Fitting a nanobody to an Oceanimonas ATP-dependent Zn protease

This site on the Oceanimonas ATP-dependent Zn protease mixes two kinds of chemistry. Tryptophans, prolines and leucines offer nonpolar surface, while nearby glutamates need water or polar partners. A binder must cover the former without stranding the latter.

The target sequence, possibly a single domain: MGRVEWLWLPALEDSVKARIDSGAKTSSMSATDIIEFEREGEAWIRFRFRHDNHLAQLEAPLSRYVRIRQANSKKADRRPVVLLPVRVGDLEKNVEFTLKDRTRMLYPVLLGREFMSDDVLIDPSRLFVQPKFKP

The starting nanobody: EVQLVESGGGLVQPGGSLRLSCTTSTSSFFAYTMGWYRQAPGKQRELVASINPFGKTKYADSMKGRFTISRDNARNTVFLEMNNLTTEDTAVYYCNANRPFLAGGGGNYWGQGTQVTVSS

Computed backbone of the complex, before any changes:
Amino acid sequence: MGRVEWLWLPALEDSVKARIDSGAKTSSMSATDIIEFEREGEAWIRFRFRHDNHLAQLEAPLSRYVRIRQANSKKADRRPVVLLPVRVGDLEKNVEFTLKDRTRMLYPVLLGREFMSDDVLIDPSRLFVQPKFKP
Amino acid sequence: EVQLVESGGGLVQPGGSLRLSCTTSTSSFFAYTMGWYRQAPGKQRELVASINPFGKTKYADSMKGRFTISRDNARNTVFLEMNNLTTEDTAVYYCNANRPFLAGGGGNYWGQGTQVTVSS
Repeated sequence: MGRVEWLWLPALEDSVKARIDSGAKTSSMSATDIIEFEREGEAWIRFRFRHDNHLAQLEAPLSRYVRIRQANSKKADRRPVVLLPVRVGDLEKNVEFTLKDRTRMLYPVLLGREFMSDDVLIDPSRLFVQPKFKP
Repeated sequence: EVQLVESGGGLVQPGGSLRLSCTTSTSSFFAYTMGWYRQAPGKQRELVASINPFGKTKYADSMKGRFTISRDNARNTVFLEMNNLTTEDTAVYYCNANRPFLAGGGGNYWGQGTQVTVSS
């Protein structure tokens, strides 16, 4: 994989750009308007995926909250971690994403080392090594 | 448009077993919640079992322990194993596919159904 790849999001029926970052343990996804709700006794998150020309209301199961301490905040912040299926090239995975506002970031998705496991080699000098999925 | 094709229905004696299959036309099968529903004559369609993209299953209380749902993402296929069938299990069984991750439920597809008849 290169340092940027096309990520197929079945929830959108579209691909978005993802930064492939071996320096990060966990993956993150752009989200605003985050609301927790219950579906059939299970916790779910509804959120707006918003970056460049992509805008959709998505829903995903809540895995957990993670605590984020901001240097300029007196109050601990919590961010939900949700589970979504994704595809990069021929690789289909269920990925945990920490939801955060990435609307001002270059890429709406970051894929960390947990996504990579033992199956992914990164060449940081390259872009879009994997084919864009066409369903 | 996602096409769903059920198979494996038929006539079986009480106490018997059947395995239903449903194959889909979508290359995004891995991201769908798959389900089996049934409708007996004069009754409303009811959930039998579902399996989400992460492998989590849900069963209607009356089927628990007798029916098993499973999926094979490599073959775009969902299965229903039905054991210890009774005449009350006679119905048309429908395959369902939906996308659980888009608010408003934008993708919900049904097969044509396969008849299961339990009769001595």

Numbering is sequential along each chain rather than by an antibody scheme, and residues belong to the nanobody unless marked as the target's. All structures and binding outcomes were computed, not measured. Each variant was built on the running best and compared with it.

Variant 1. F30->Y and P100->K changed a CDR1 ring lying against target P10, P85, V86 and E92, and a CDR3 proline hydrogen-bonded to the backbone at its contact with target R39. The variant was predicted to bind much more weakly, with no reliable pose. The added hydroxyl or the flexible, charged lysine could have been responsible.

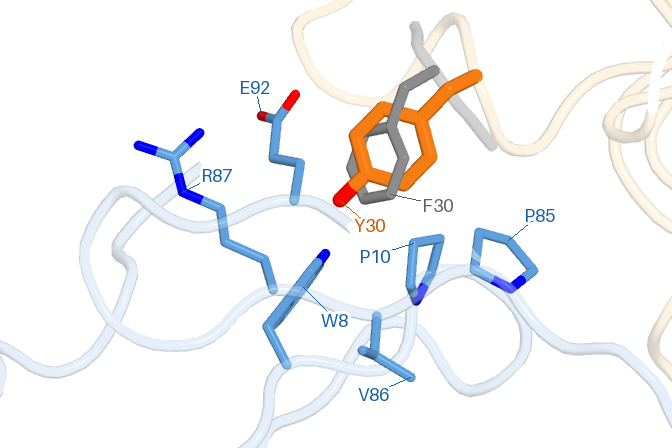
F30->Y near target P10, P85 and E92, with the old side chain gray, the new one orange and target residues blue. These views use one predicted model apiece and draw its polar contacts as dashes; some don't hold up in repeat predictions, and the text doesn't count them.

Variant 2. F54->R replaced a CDR2 ring contacting target P61, L83, L84, P85 and N94, while R99->K altered CDR3's salt bridge partner for target E13. Predicted binding fell sharply, and the placement was uncertain. Lysine kept the charge at 99, but arginine probably suited the largely nonpolar patch poorly.

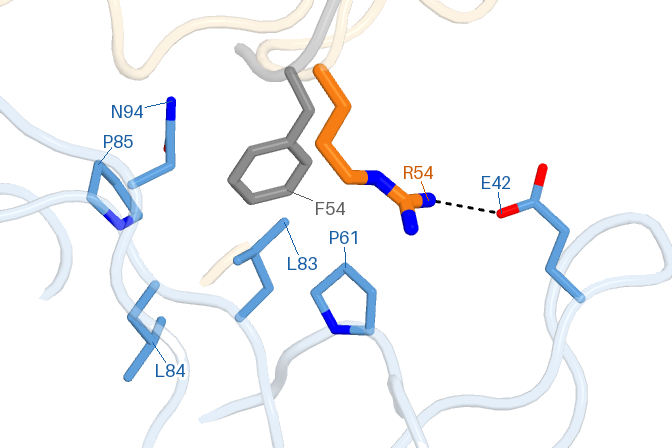
F54->R beside target P61, L83, L84 and P85.

Variant 3. F54->K and R99->S changed the same ring and salt bridge. Again the model predicted far weaker binding. K54 made no lasting contact, S99 only grazed target P10 and A11, and K58 lost its salt bridge to target E40. New packing by S28 and P100 apparently could not compensate.

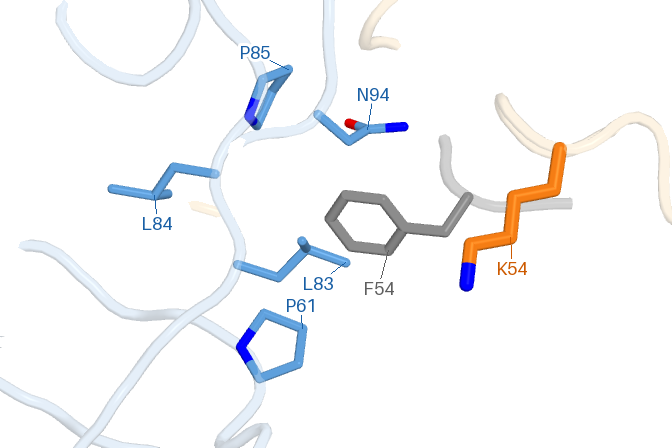
F54->K with target P61, L83, P85 and N94.

Variant 4. P53->K replaced a residue that brushed target N94. F101->G removed a ring nestled among target A11, W44, P61, L84 and P85, from a residue also paired backbone to backbone with target E59. The variant was predicted to bind much more weakly and had no dependable pose. Glycine would leave that hollow empty, and losing proline may have loosened CDR2.

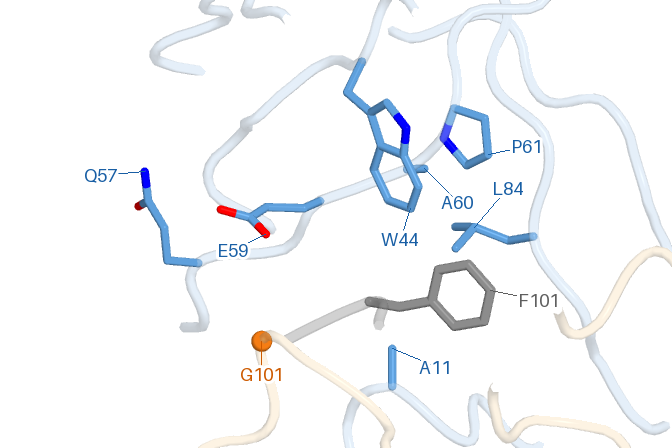
F101->G laid onto the earlier pose, near target A11, W44, P61 and L84.

Variant 5. F54->V shrank the ring over target L83 and P85, and L102->V shortened a residue skimming target A11, Q57, L58 and E59. Much weaker binding was predicted, without a trustworthy pose. Both substitutions remained nonpolar, suggesting that reach and shape mattered too.

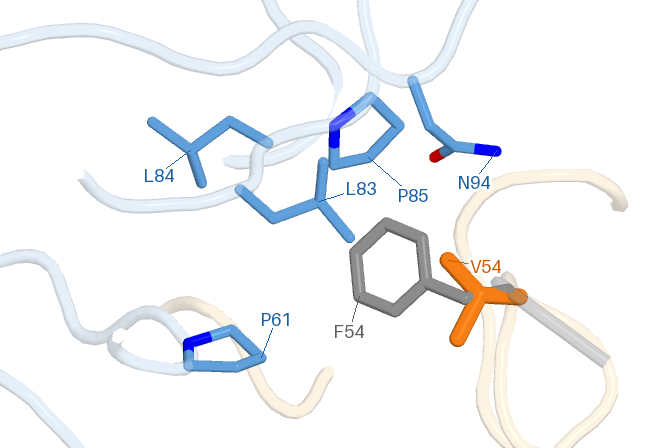
F54->V facing target L83, L84 and P85.

Variant 6. F54->Y and F101->L altered both rings flanking target P61, L84 and P85. This pair was predicted to bind far more weakly. Y54 gained a hydrogen bond to the backbone of target L83 but lost target L84. L101 kept target W44, P85 and the E59 backbone bond, yet lost target A11, P61 and L84, and P100's bond to target R39 disappeared. One new hydrogen bond probably could not repay so much lost contact.

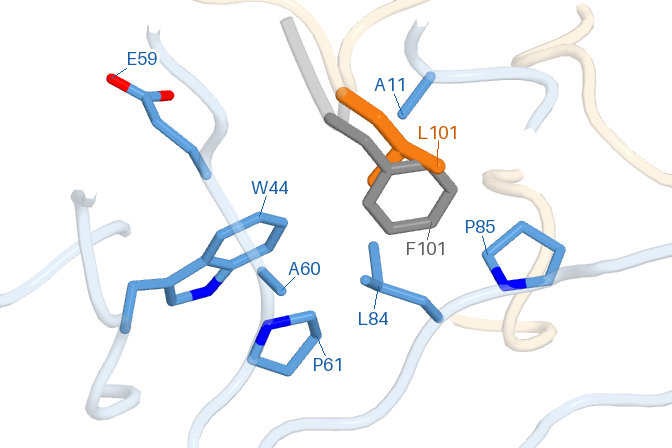
F101->L among target A11, W44, P61 and P85.

Variant 7. K56->R changed the salt bridge partner of target E42, and F101->E replaced the ring beside target W44 and L84. The prediction was for much weaker binding, with no settled pose. Arginine preserved the charge, so the likelier cost was burying a carboxylate in nonpolar surroundings near target E59.

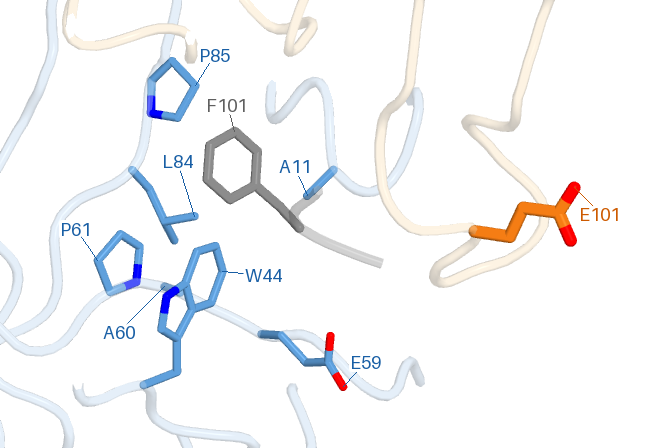
F101->E laid onto the earlier pose, near target W44, E59 and L84.

Variant 8. A31->Y enlarged a small residue against target P10 and P85, while Y32->R replaced one lightly touching target E13. The variant was expected to bind much more weakly and could not be placed reliably. Arginine might have complemented the glutamate, but tyrosine may have been too bulky beside the prolines.

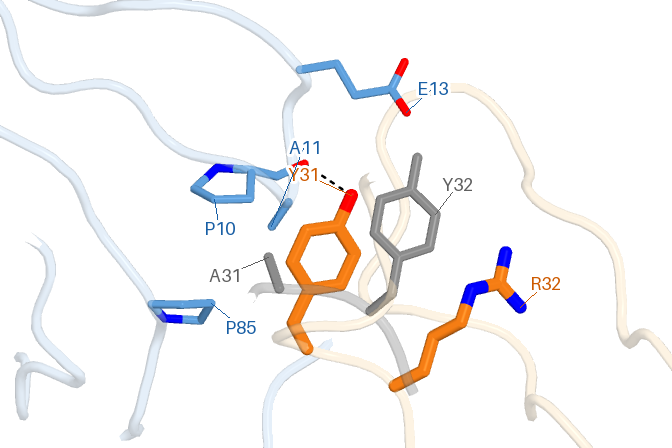
A31->Y and Y32->R near target P10, E13 and P85.

Variant 9. F30->L replaced the ring on target P10 and P85, and F101->Y added a hydroxyl to the ring contacting target A11 and L84. Despite their modest chemistry, the substitutions were predicted to weaken binding greatly, leaving no credible pose. The hollow around 101 may lack room for a hydroxyl, although leucine's share is unknown.

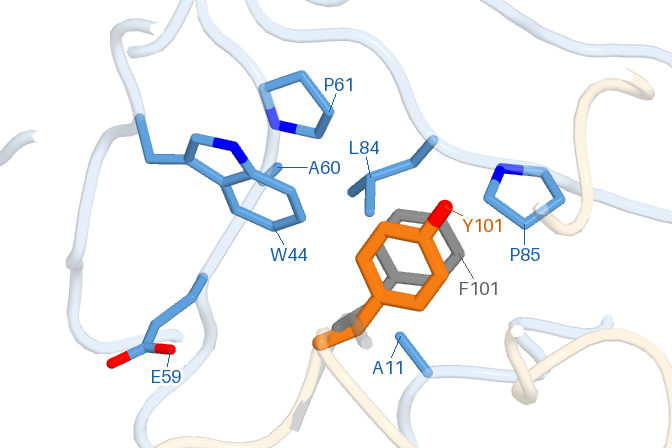
F101->Y among target A11, W44, L84 and P85.

Variant 10. R99->N removed the charge facing target E13, and F101->R replaced the ring beside target W44 and P61. Modelled binding was far weaker and the pose uncertain. The pair plausibly sacrificed a salt bridge while forcing charge into a nonpolar hollow.

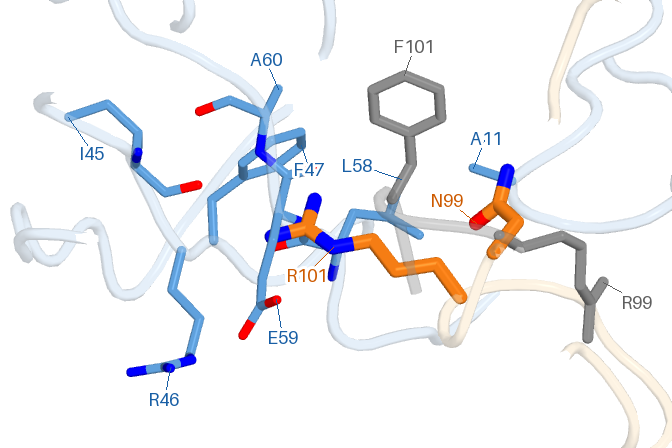
F101->R and R99->N laid onto the earlier pose, near target A11, R46 and E59.

Variant 11. N52->D changed a CDR2 residue without steady target contact, and P100->F replaced the proline at target R39. This variant was predicted to bind more tightly and became the running best. F100 lay against target W44 and P61, while D52 stayed out of contact. S27 reached target P135 and S28 reached target P10 and E13, though F30, A31 and F54 each lost some packing. The added aromatic surface is the likelier explanation, but aspartate could have acted indirectly.

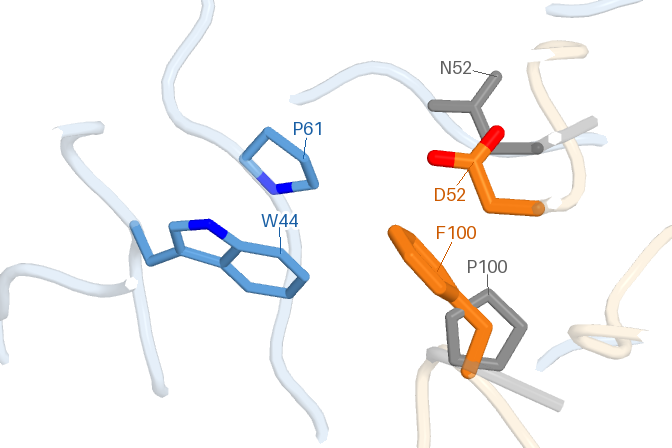
P100->F and N52->D, with target W44 and P61.

Variant 12. F30->Y revisited the ring now touching target P10, P85 and E92, alongside T33->S at a position with no stable contact. Tighter binding was predicted, and both substitutions were carried forward. Y30 kept the same partners, S33 gained none, and S28 lost target E13, so the contacts do not explain the gain. Tyrosine's acceptance here casts suspicion on K100 in variant 1, although the backgrounds differed.

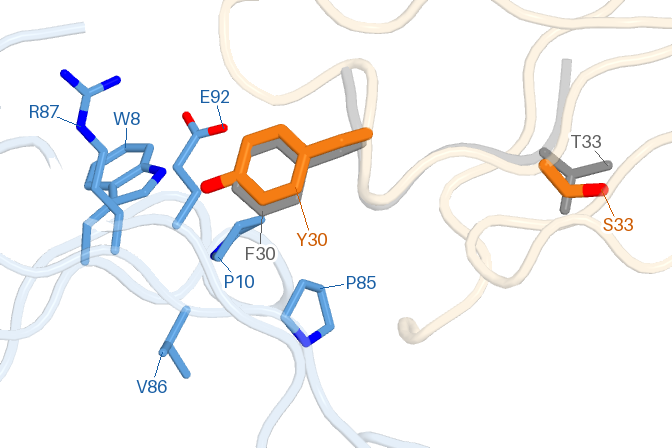
F30->Y and T33->S, with target P10, P85 and E92.

Variant 13. Y30->F and F100->P restored two starting residues, replacing side chains on target P10, P85 and E92 and on target W44 and P61, respectively. The result was predicted to bind more weakly, so the running best stood. F30 regained target V86 and P100 its bond to target R39. Other contacts shifted both ways, with F101 gaining target W44 but losing A60, and A103 losing target R46 and L58. This fits a benefit from a ring at 100 without isolating it.

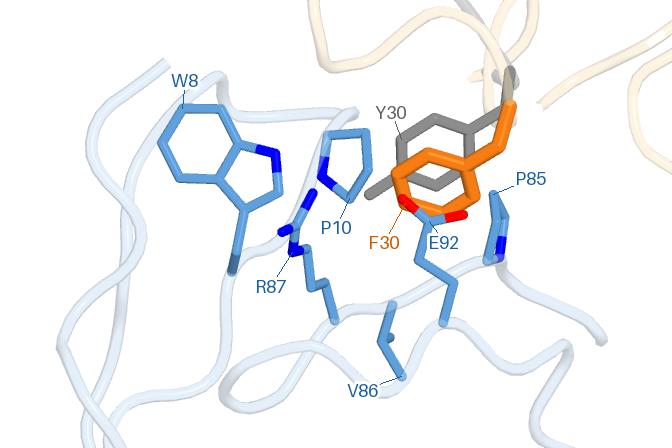
Y30->F near target P10, P85, V86 and E92.

Variant 14. A31->E altered the methyl group against target P10. R99->I removed the salt bridge to target E13 and a hydrogen bond to the backbone of target A11. Predicted binding dropped steeply, with no convincing pose. Isoleucine could make neither side-chain interaction, and the new glutamate may have been repelled by the acidic surface.

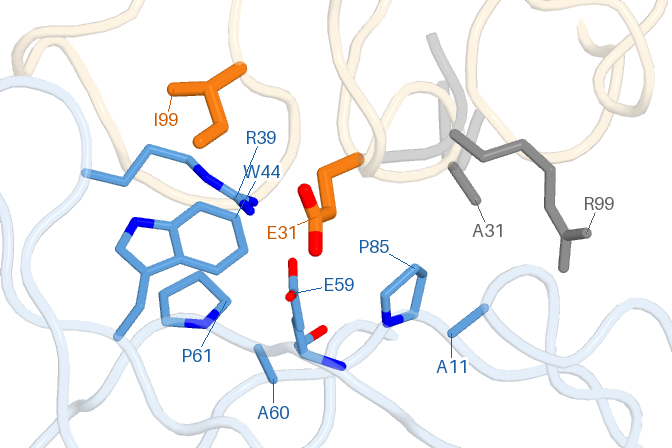
A31->E and R99->I, with target A11, W44 and P85.

Variant 15. Y30->V shrank the residue on target P10, P85 and E92, while F100->Y added a hydroxyl to the ring on target W44 and P61. The variant was predicted to bind more tightly and became the running best. V30 kept both prolines but lost target E92, Y100 retained both partners, and S28 recovered target E13. Position 30 apparently did not need a ring, but the contacts leave the source of the gain unclear.

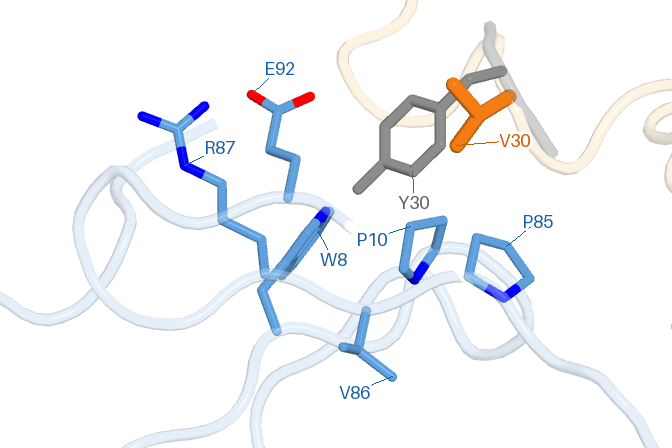
Y30->V beside target P10, P85 and E92.

Variant 15 was the overall best, carrying F30->V, T33->S, N52->D and P100->Y. It had a confidently modelled interface and was predicted to bind much more tightly than the starting nanobody.

Its sequence: EVQLVESGGGLVQPGGSLRLSCTTSTSSFVAYSMGWYRQAPGKQRELVASIDPFGKTKYADSMKGRFTISRDNARNTVFLEMNNLTTEDTAVYYCNANRYFLAGGGGNYWGQGTQVTVSS

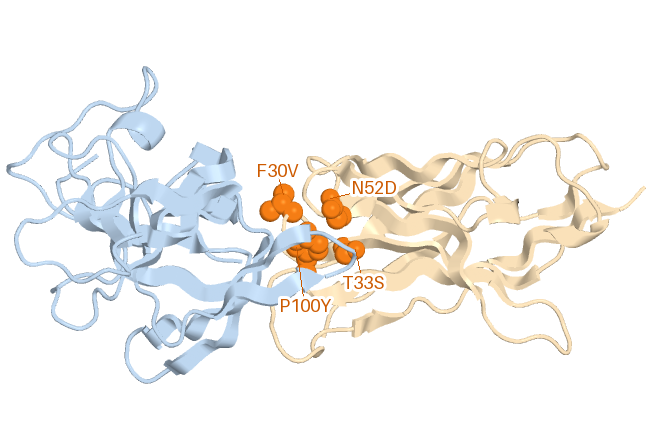
The final complex, with the target pale blue, the nanobody pale orange and side chains differing from the start as orange spheres.

The predictions favor a nonpolar center edged with positive charge. At the center, they favor phenylalanine at 101 against target A11, A60, L84 and P85, phenylalanine at 54 against target L83, and phenylalanine or tyrosine at 100 over target W44 and P61. The backbones of 101 and 103 should stay paired with target E59 and Q57. Near target P10, position 30 accommodated valine or an aromatic ring, while 31 seems best kept small. At the edge, the favored design paired R99, K56 and K58 with target E13, E42 and E40, respectively.

The changes to avoid appear to be charge or reduced size at 54 and 101, even an added hydroxyl on those rings, and loss of arginine at 99. Because substitutions always came in pairs, these preferences remain inferences about each position.